The target was a bacterial PIN domain-containing protein.

Target sequence: MKAVFIDTSAFLAALDKGDKFHPAAANKWSALARGKSELWTTDYVRLESWSLIQRRLGAEAVMAFQDDWLPLCKIHEVGPDGFERAAAQWRIAQRRNLSLVDLTSFDAMRQLAIRTALAFDQHFQEMGYLEVEA

Starting minibinder sequence: MSLLEFAYENLGESEGRVELIAEYLRRRKGRRERREALEEIEEGLDRYLERVGATPEAREAVERVRRRVRR

Co-folded model of the target and the binder:
């Protein structure tokens, strides 16, 4: 069973039919379900996703996210140590436009030994993570 | 978009959509909750057939879901 990390962009692309990545998300989410992949995300991605979905799509979409989509995933707790590691990485990468959430996601992937991500954020590929194949 | 709406978007394209519906049902643990989920799934299958037409392909997709969720 392969473990796959799920990024905010993957949740948003699935929930928003108007998202330009929606067709690709639809195929990749279906492939993950077919393959019975073990899905992971973080509590920070959960917070970011909730906030963004609420702003862009409204309360009904937030409920779908929380009740339908998020439970497909196991949730890694970033915790104070994970925050501090990500913050330290952020300072080192001064001129890269990496969000703290991305850095905590990369840290979680390292700790869980996850090499594959479902994400439409180019930073995941730039970090050398594999894409989900539909 | 709910997980069921997502699955019904292209129900005939892959078994992955059927698996998403099965997962939706699996997460309902109580007798009432499961019954309500099954009713919701059937209503969604009816709407799917209405939207795409009752072609042989669409009927086959519906039957895959029914077999997967049937007791």
């Amino acid at each position: 069973m392969k473990a796959v990390f799920i990024d905010t962009s993957a949740f948003l692309a699935a929930l928003d039919k108007g998202d330009k990545f929606h067709p690709a998300a639809a195929n990749k989410w279906s492939a993950l379900a077919r393959g019975k992949s073990e899905l992971w995300t973080t509590d920070y991605v959960r917070l970011e996703s909730w906030s963004l979905i609420q702003r862009r799509l409204g309360a009904e979409a937030v409920m779908a996210f929380q009740d339908d989509w998020l439970p497909l995933c196991k949730i890694h707790e970033v915790g104070p140590d994970g925050f501090e590691r990500a913050a330290a990485q952020w300072r080192i990468a001064q001129r890269r436009n990496l969000s703290l959430v991305d850095l905590t996601s990369f840290d979680a992937m390292r700790q869980l030994a996850i090499r594959t991500a479902l994400a439409f954020d180019q930073h995941f590929q730039e970090m050398g993570y594999l894409e989900v194949e539909a | 978009m709910s997980l069921l709406e997502f699955a019904y978007e292209n129900l005939g394209e892959s078994e992955g959509r059927v698996e998403l519906i099965a997962e939706y049902l699996r997460r309902r643990k109580g007798r009432r909750e499961r019954r309500e989920a099954l009713e919701e799934i059937e209503e969604g299958l009816d709407r799917y057939l209405e939207r795409v037409g009752a072609t042989p392909e669409a009927r086959e997709a519906v039957e895959r879901v029914r077999r997967r969720v049937r007791r």

Every structure and binding effect described here was predicted by computer rather than measured at the bench.

We begin with a candidate that carried V62A, in the binder's fourth helix, where Val62 had no lasting contact with the target. The modelled interaction stayed about as strong as before. Alanine made no steady contact either, so the position probably mattered little to the interface. The starting design remained the running best.

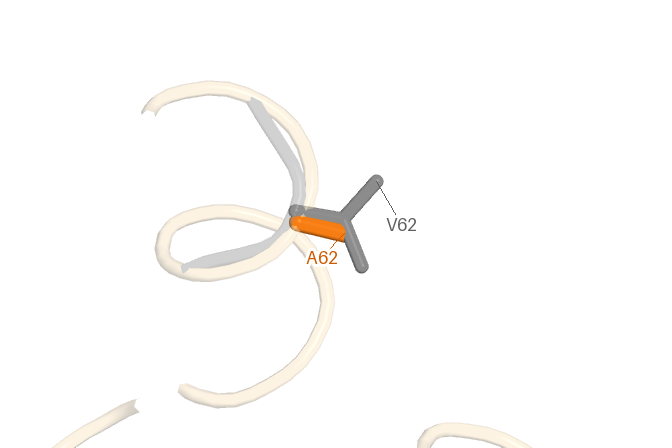
V62A, with the old side chain in gray and the new one in orange; target residues, blue in these close-ups, are too distant to appear here. In every panel, a dashed line is a polar contact in that particular model; the text counts only contacts that most of the models share.

The next candidate combined M1W and G16I. The binder's Met1 lay against the target's Leu15 and Lys17, with backbone hydrogen bonds to Leu15 and Trp69, while its Gly16, in the second helix, only grazed the target's Ser30, Ala33 and Arg34. This candidate was expected to be a weaker binder and was set aside. It could not be placed reliably on the target. Both replacements added bulk, and either might have spoiled the fit.

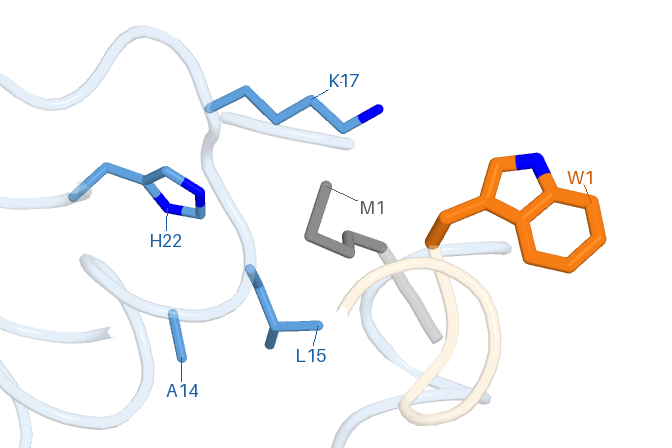
M1W, with the target's Ala14, Leu15, Lys17 and His22.

In the binder's second helix, E23L replaced a glutamate that rested against the target's Leu72. Predicted binding was essentially unchanged. Leucine kept that contact and also reached the target's Ala33, but the extra nonpolar packing brought no evident benefit, and the glutamate stayed.

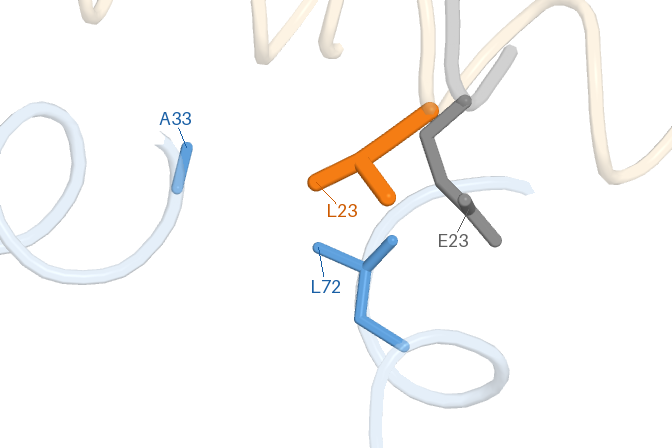
E23L, beside the target's Ala33 and Leu72.

Then came S14D, in the loop before the binder's second helix, where serine merely brushed the target's Ser30 and Arg34. The modelled interaction got stronger. Aspartate formed a hydrogen bond with Ser30 and a salt bridge with Arg34, so a negative charge within reach of that arginine probably turned a loose approach into a useful contact. This candidate became the running best.

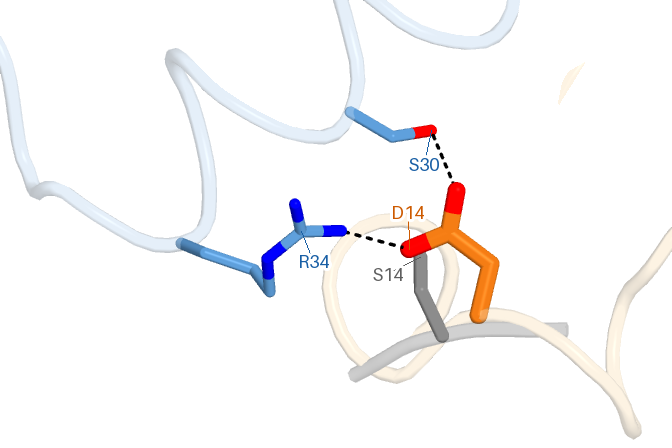
S14D, with the target's Ser30 and Arg34.

L3E and E19V were tried together. Leu3, in the binder's first helix, nestled against the target's Asp68, Trp69 and Leu72 and made a backbone hydrogen bond to Asp68. Glu19, in the second helix, touched the target's Ala33. The result was expected to be a much weaker binder, and both replacements were dropped. No trustworthy bound arrangement emerged. A carboxylate among nonpolar side chains and beside an aspartate could well have been costly, though the valine might also have contributed.

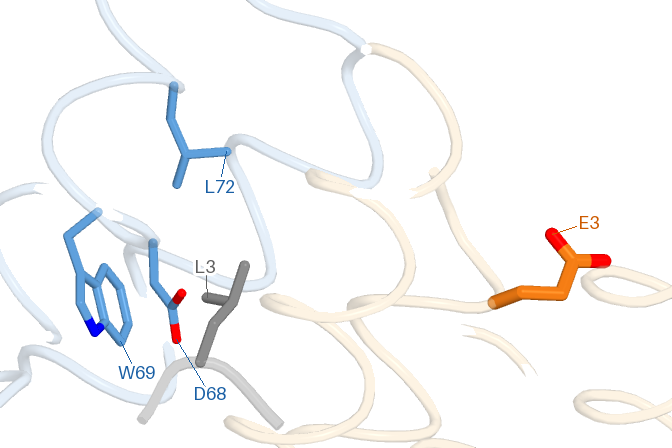
L3E, overlaid on the earlier design's pose, with the target's Asp68, Trp69 and Leu72.

With E9D, an acidic side chain in the binder's first helix was shortened; the glutamate had been hydrogen-bonded to the target's His22. The modelled interaction held roughly steady. Aspartate formed a salt bridge with the target's Lys17 instead, apparently exchanging one polar partner for another of similar value. The running best kept Glu9.

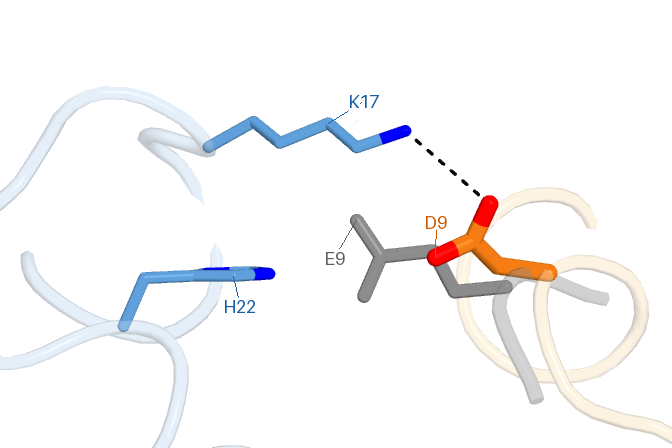
E9D, with the target's Lys17 and His22.

Another candidate carried R27N, in the binder's second helix. Arg27 leaned on the target's Pro71 and donated a hydrogen bond to its backbone. This one was expected to be a stronger binder, and it took over as the running best. Yet asparagine made only glancing contact with the target's Pro71 and Leu72, so the contacts did not explain the gain.

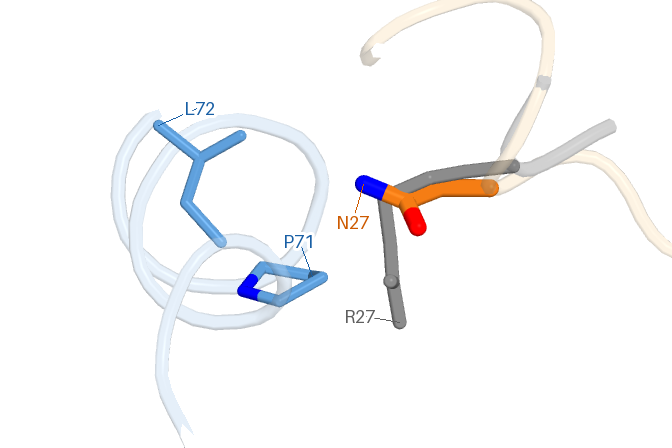
R27N, near the target's Pro71 and Leu72.

M1F was then paired with Y24E. The binder's Met1 had its backbone bonds to the target's Leu15 and Trp69 and lay against Leu15 and Lys17, while Tyr24, in the binder's second helix, rested on the target's Asp68. The modelled interaction got far weaker, and the pair was discarded. The model found no convincing way to dock this candidate. Glutamate may have been repelled by Asp68, or the rigid phenyl ring may have fitted poorly where methionine could flex; the two effects could not be separated.

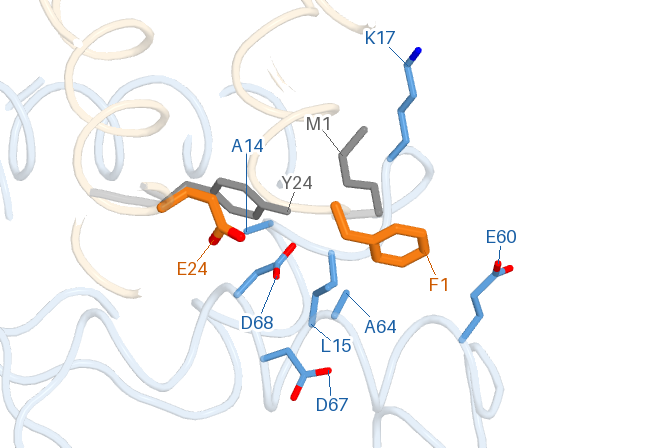
M1F and Y24E, overlaid on the earlier design's pose, with target residues including Leu15, Lys17, Asp67 and Asp68.

R28F changed the loop just after the binder's second helix. In the running best, Arg28 formed a salt bridge with the target's Asp68. The candidate was expected to be a weaker binder, so arginine was retained. Phenylalanine found no stable contact, and the binder's Met1 also lost its packing against the target's Leu15. The likely cost was removing a positive charge from beside an acidic part of the target.

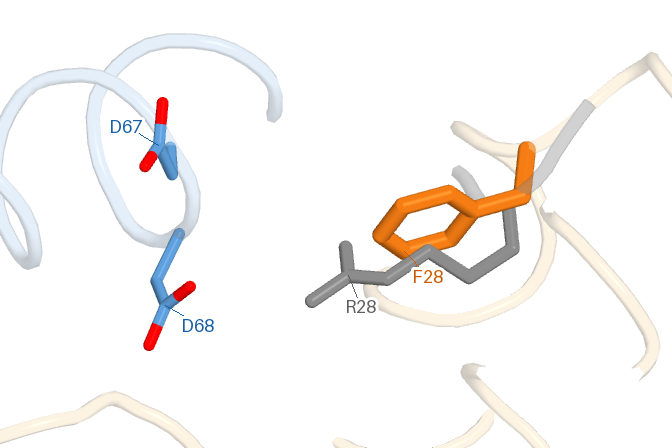
R28F, with the target's Asp67 and Asp68.

G16V gave a branched side chain to the binder's Gly16, which had skimmed the target's Ser30, Ala33 and Arg34. Here the modelled interaction got much weaker, and glycine stayed. The complex had no dependable pose. Glycine's faint contacts may have concealed its real job: with no side chain, it could let the binder's helix lie close to the target's.

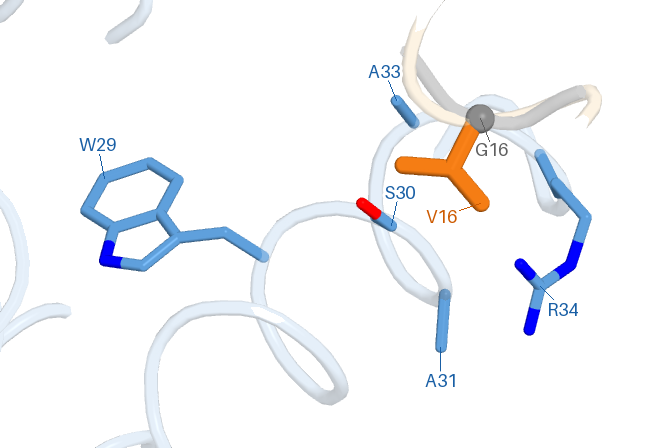
G16V, overlaid on the earlier design's pose, with target residues including Trp29, Ser30, Ala33 and Arg34.

E23L came up again, now in a design containing Asp14 and Asn27, where the binder's Glu23 still touched the target's Leu72. The candidate was expected to bind about as well as the running best and was not adopted. This time leucine touched Leu72 alone. Either side chain seemed able to supply the modest packing available there.

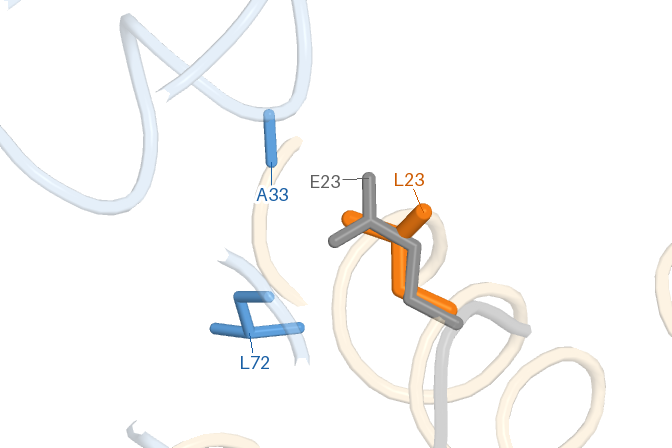
E23L, with the target's Ala33 and Leu72.

Two replacements in the binder's second helix, R17M and Y24L, came next. Arg17 by then had only slight contact with the target's Ala26 and Ser30, and Tyr24 lay against the target's Asp68. The modelled interaction got stronger, making this candidate the running best. Methionine settled onto Ala26 and Ser30, and leucine preserved the contact with Asp68. Elsewhere, the binder's Asn27 gained a hydrogen bond to the backbone of the target's Pro71, while Met1 lost its backbone bond to the target's Trp69. A flexible nonpolar side chain plausibly suited the small residues facing position 17, but neither replacement was tested alone, so neither could take the credit.

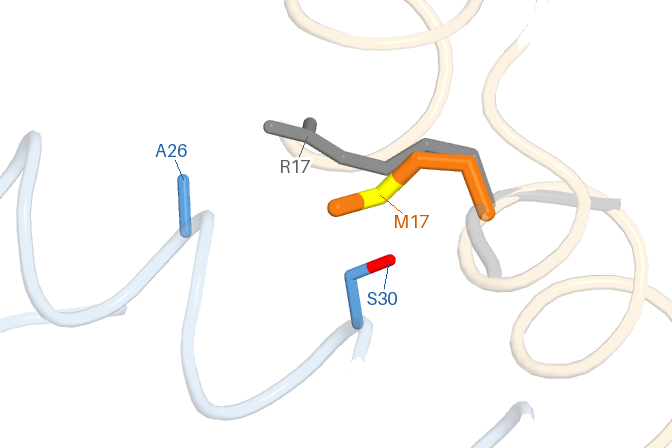
R17M, with the target's Ala26 and Ser30.

G16L returned to the binder's glycine that sat lightly against the target's Ser30, Ala33 and Arg34. A much weaker binder was expected from this candidate, which was rejected. As with valine, its position on the target was uncertain. Leucine generally suits helices better than valine does, so lack of room seemed the likelier explanation for both results.

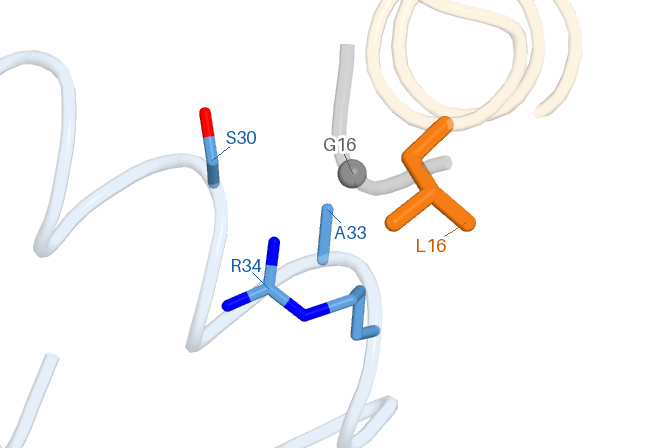
G16L, with the target's Ser30, Ala33 and Arg34.

In L3N, a polar side chain of similar size replaced the binder's leucine that packed against the target's Asp68, Trp69 and Leu72. The modelled interaction weakened sharply, and Leu3 was kept. No reliable binding pose was found. Even without a charge, an amide was probably a poor substitute for hydrocarbon against the tryptophan and leucine.

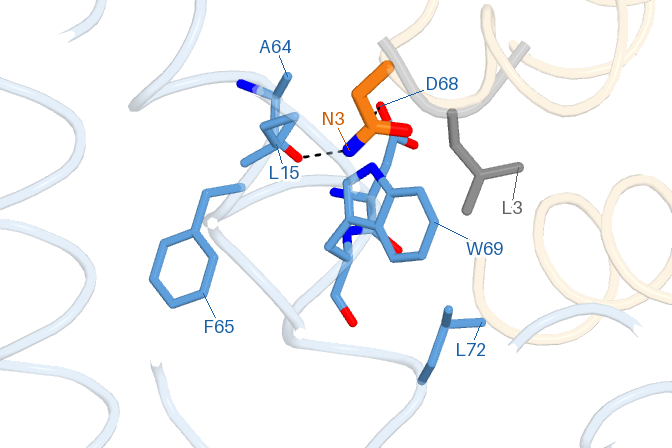
L3N, with target residues including Leu15, Asp68, Trp69 and Leu72.

L3F put an aromatic ring at the same position, where the binder's Leu3 had those same neighbors and its backbone hydrogen bond to the target's Asp68. This candidate too was expected to be a far weaker binder and was not carried forward. Phenylalanine touched the target's Asp68 and Trp69, but the contact with Leu72 and the backbone bond were gone, as was the bond from the binder's Asn27 to the target's Pro71. Taken with asparagine, this suggested that the site needed leucine's shape as well as its nonpolar character.

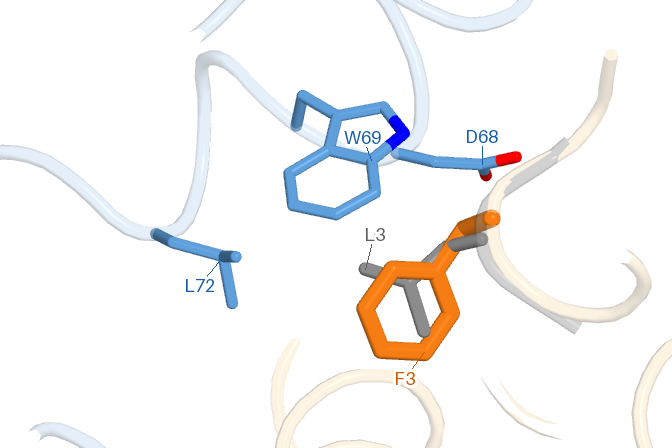
L3F, with the target's Asp68, Trp69 and Leu72.

The replacement L20E fell in the binder's second helix, where Leu20 sat on the target's Ala33. The modelled interaction got a great deal weaker, leaving the running best unchanged. The candidate could not be docked with confidence. Alanine's methyl group offers nothing to a carboxylate, so the glutamate probably gave up favorable contact with water for little in return.

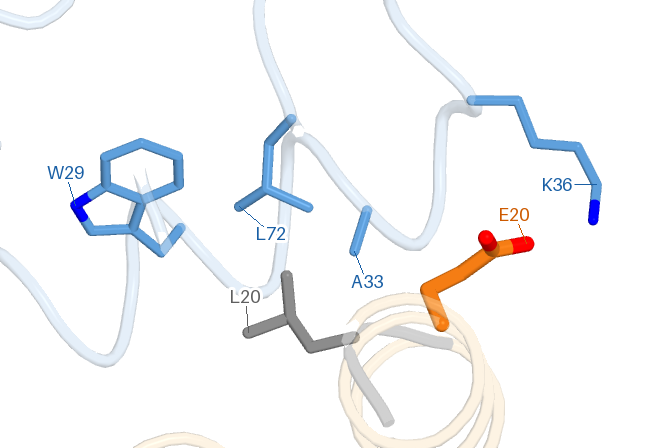
L20E, overlaid on the earlier design's pose, with the target's Trp29, Ala33, Lys36 and Leu72.

G16I and L24F then arrived together. The binder's Gly16 just reached the target's Ser30, Ala33 and Arg34, and its Leu24 rested against the target's Asp68. This combination was expected to be a much weaker binder, and neither replacement was kept. Its bound structure remained uncertain. Crowding at position 16 would fit the valine and leucine results, although the phenylalanine's share was unknown.

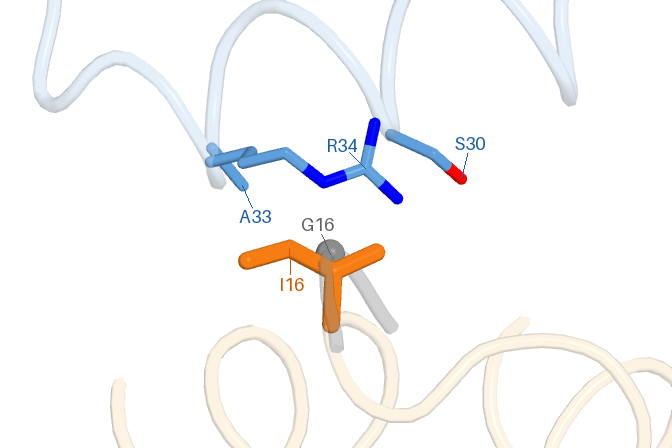
G16I, with the target's Ser30, Ala33 and Arg34.

E9I concerned the binder's Glu9, which in the running best both lay along the target's Lys17 and formed a salt bridge with it. The modelled interaction got far weaker, so glutamate remained. Isoleucine still packed against the lysine but could not pair with its charge, and the binder's Met1 shifted its packing from the target's Leu15 to Lys17. Since aspartate had been tolerated, the negative charge was probably what mattered.

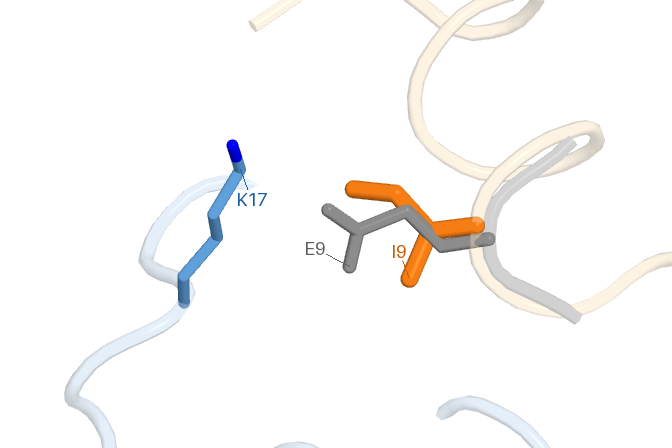
E9I, beside the target's Lys17.

A further candidate joined L3T with L20E. The binder's Leu3 contacted the target's Asp68, Trp69 and Leu72, and its Leu20 covered the target's Ala33. It was expected to be a far weaker binder and was set aside. Again there was no credible pose. L20E alone had already caused a large predicted loss, so threonine's own effect could not be judged.

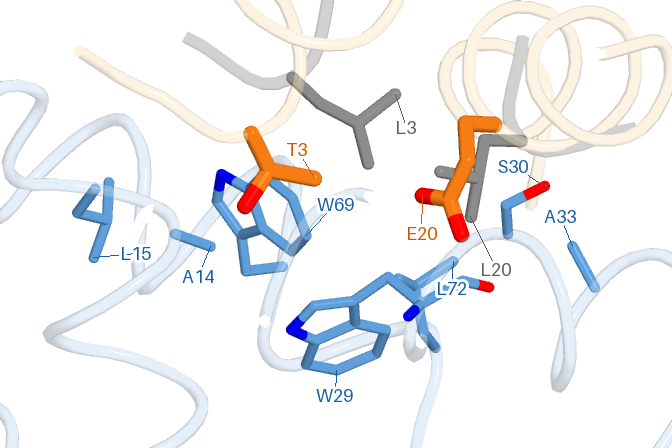
L3T and L20E, overlaid on the earlier design's pose, with target residues including Trp29, Ala33, Trp69 and Leu72.

The best design overall was therefore the one carrying S14D, R17M, Y24L and R27N. It was expected to be a much stronger binder than the starting design, and its interface was modelled with confidence.

Final sequence: MSLLEFAYENLGEDEGMVELIAELLRNRKGRRERREALEEIEEGLDRYLERVGATPEAREAVERVRRRVRR

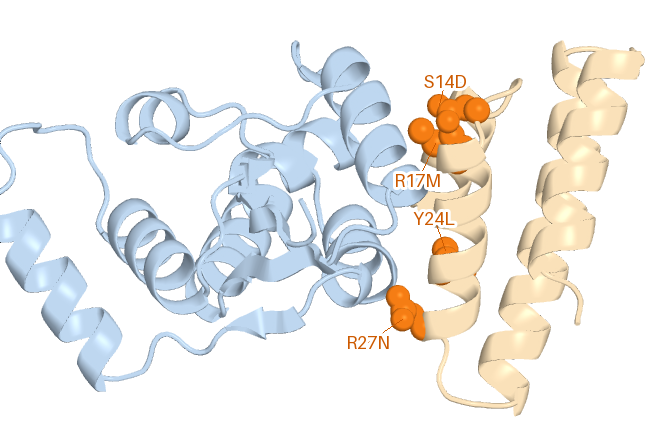
The final complex, with the target in pale blue, the binder in pale orange and the side chains that differ from the start as orange spheres.

So what did this target want from a binder? The predictions favored a closely fitted nonpolar center, with the binder's Leu3 against the target's Trp69 and Leu72 and its Leu20 on the target's Ala33. The binder's Phe6 touched the target's Ala14, His22, Ala26, Trp29 and Trp69, and the binder's Met1 bonded backbone to backbone with the target's Leu15, but Phe6 was never varied and Met1 never alone. At binder position 16, glycine was favored over every larger residue tried.

Around that center, the predictions favored complementary charges: an acid at binder position 9 for the target's Lys17, aspartate at 14 for the target's Ser30 and Arg34, and arginine at 28 for the target's Asp68. They also preferred asparagine to arginine at binder position 27, near the target's Pro71, and supported Met17 and Leu24 in the binder as a pair. Positions 23 and 62 tolerated the replacements tried. What the predictions argued against was bulk at 16, a polar or aromatic substitute at 3, an acid at 20, and trading the charges at 9 or 28 for nonpolar side chains.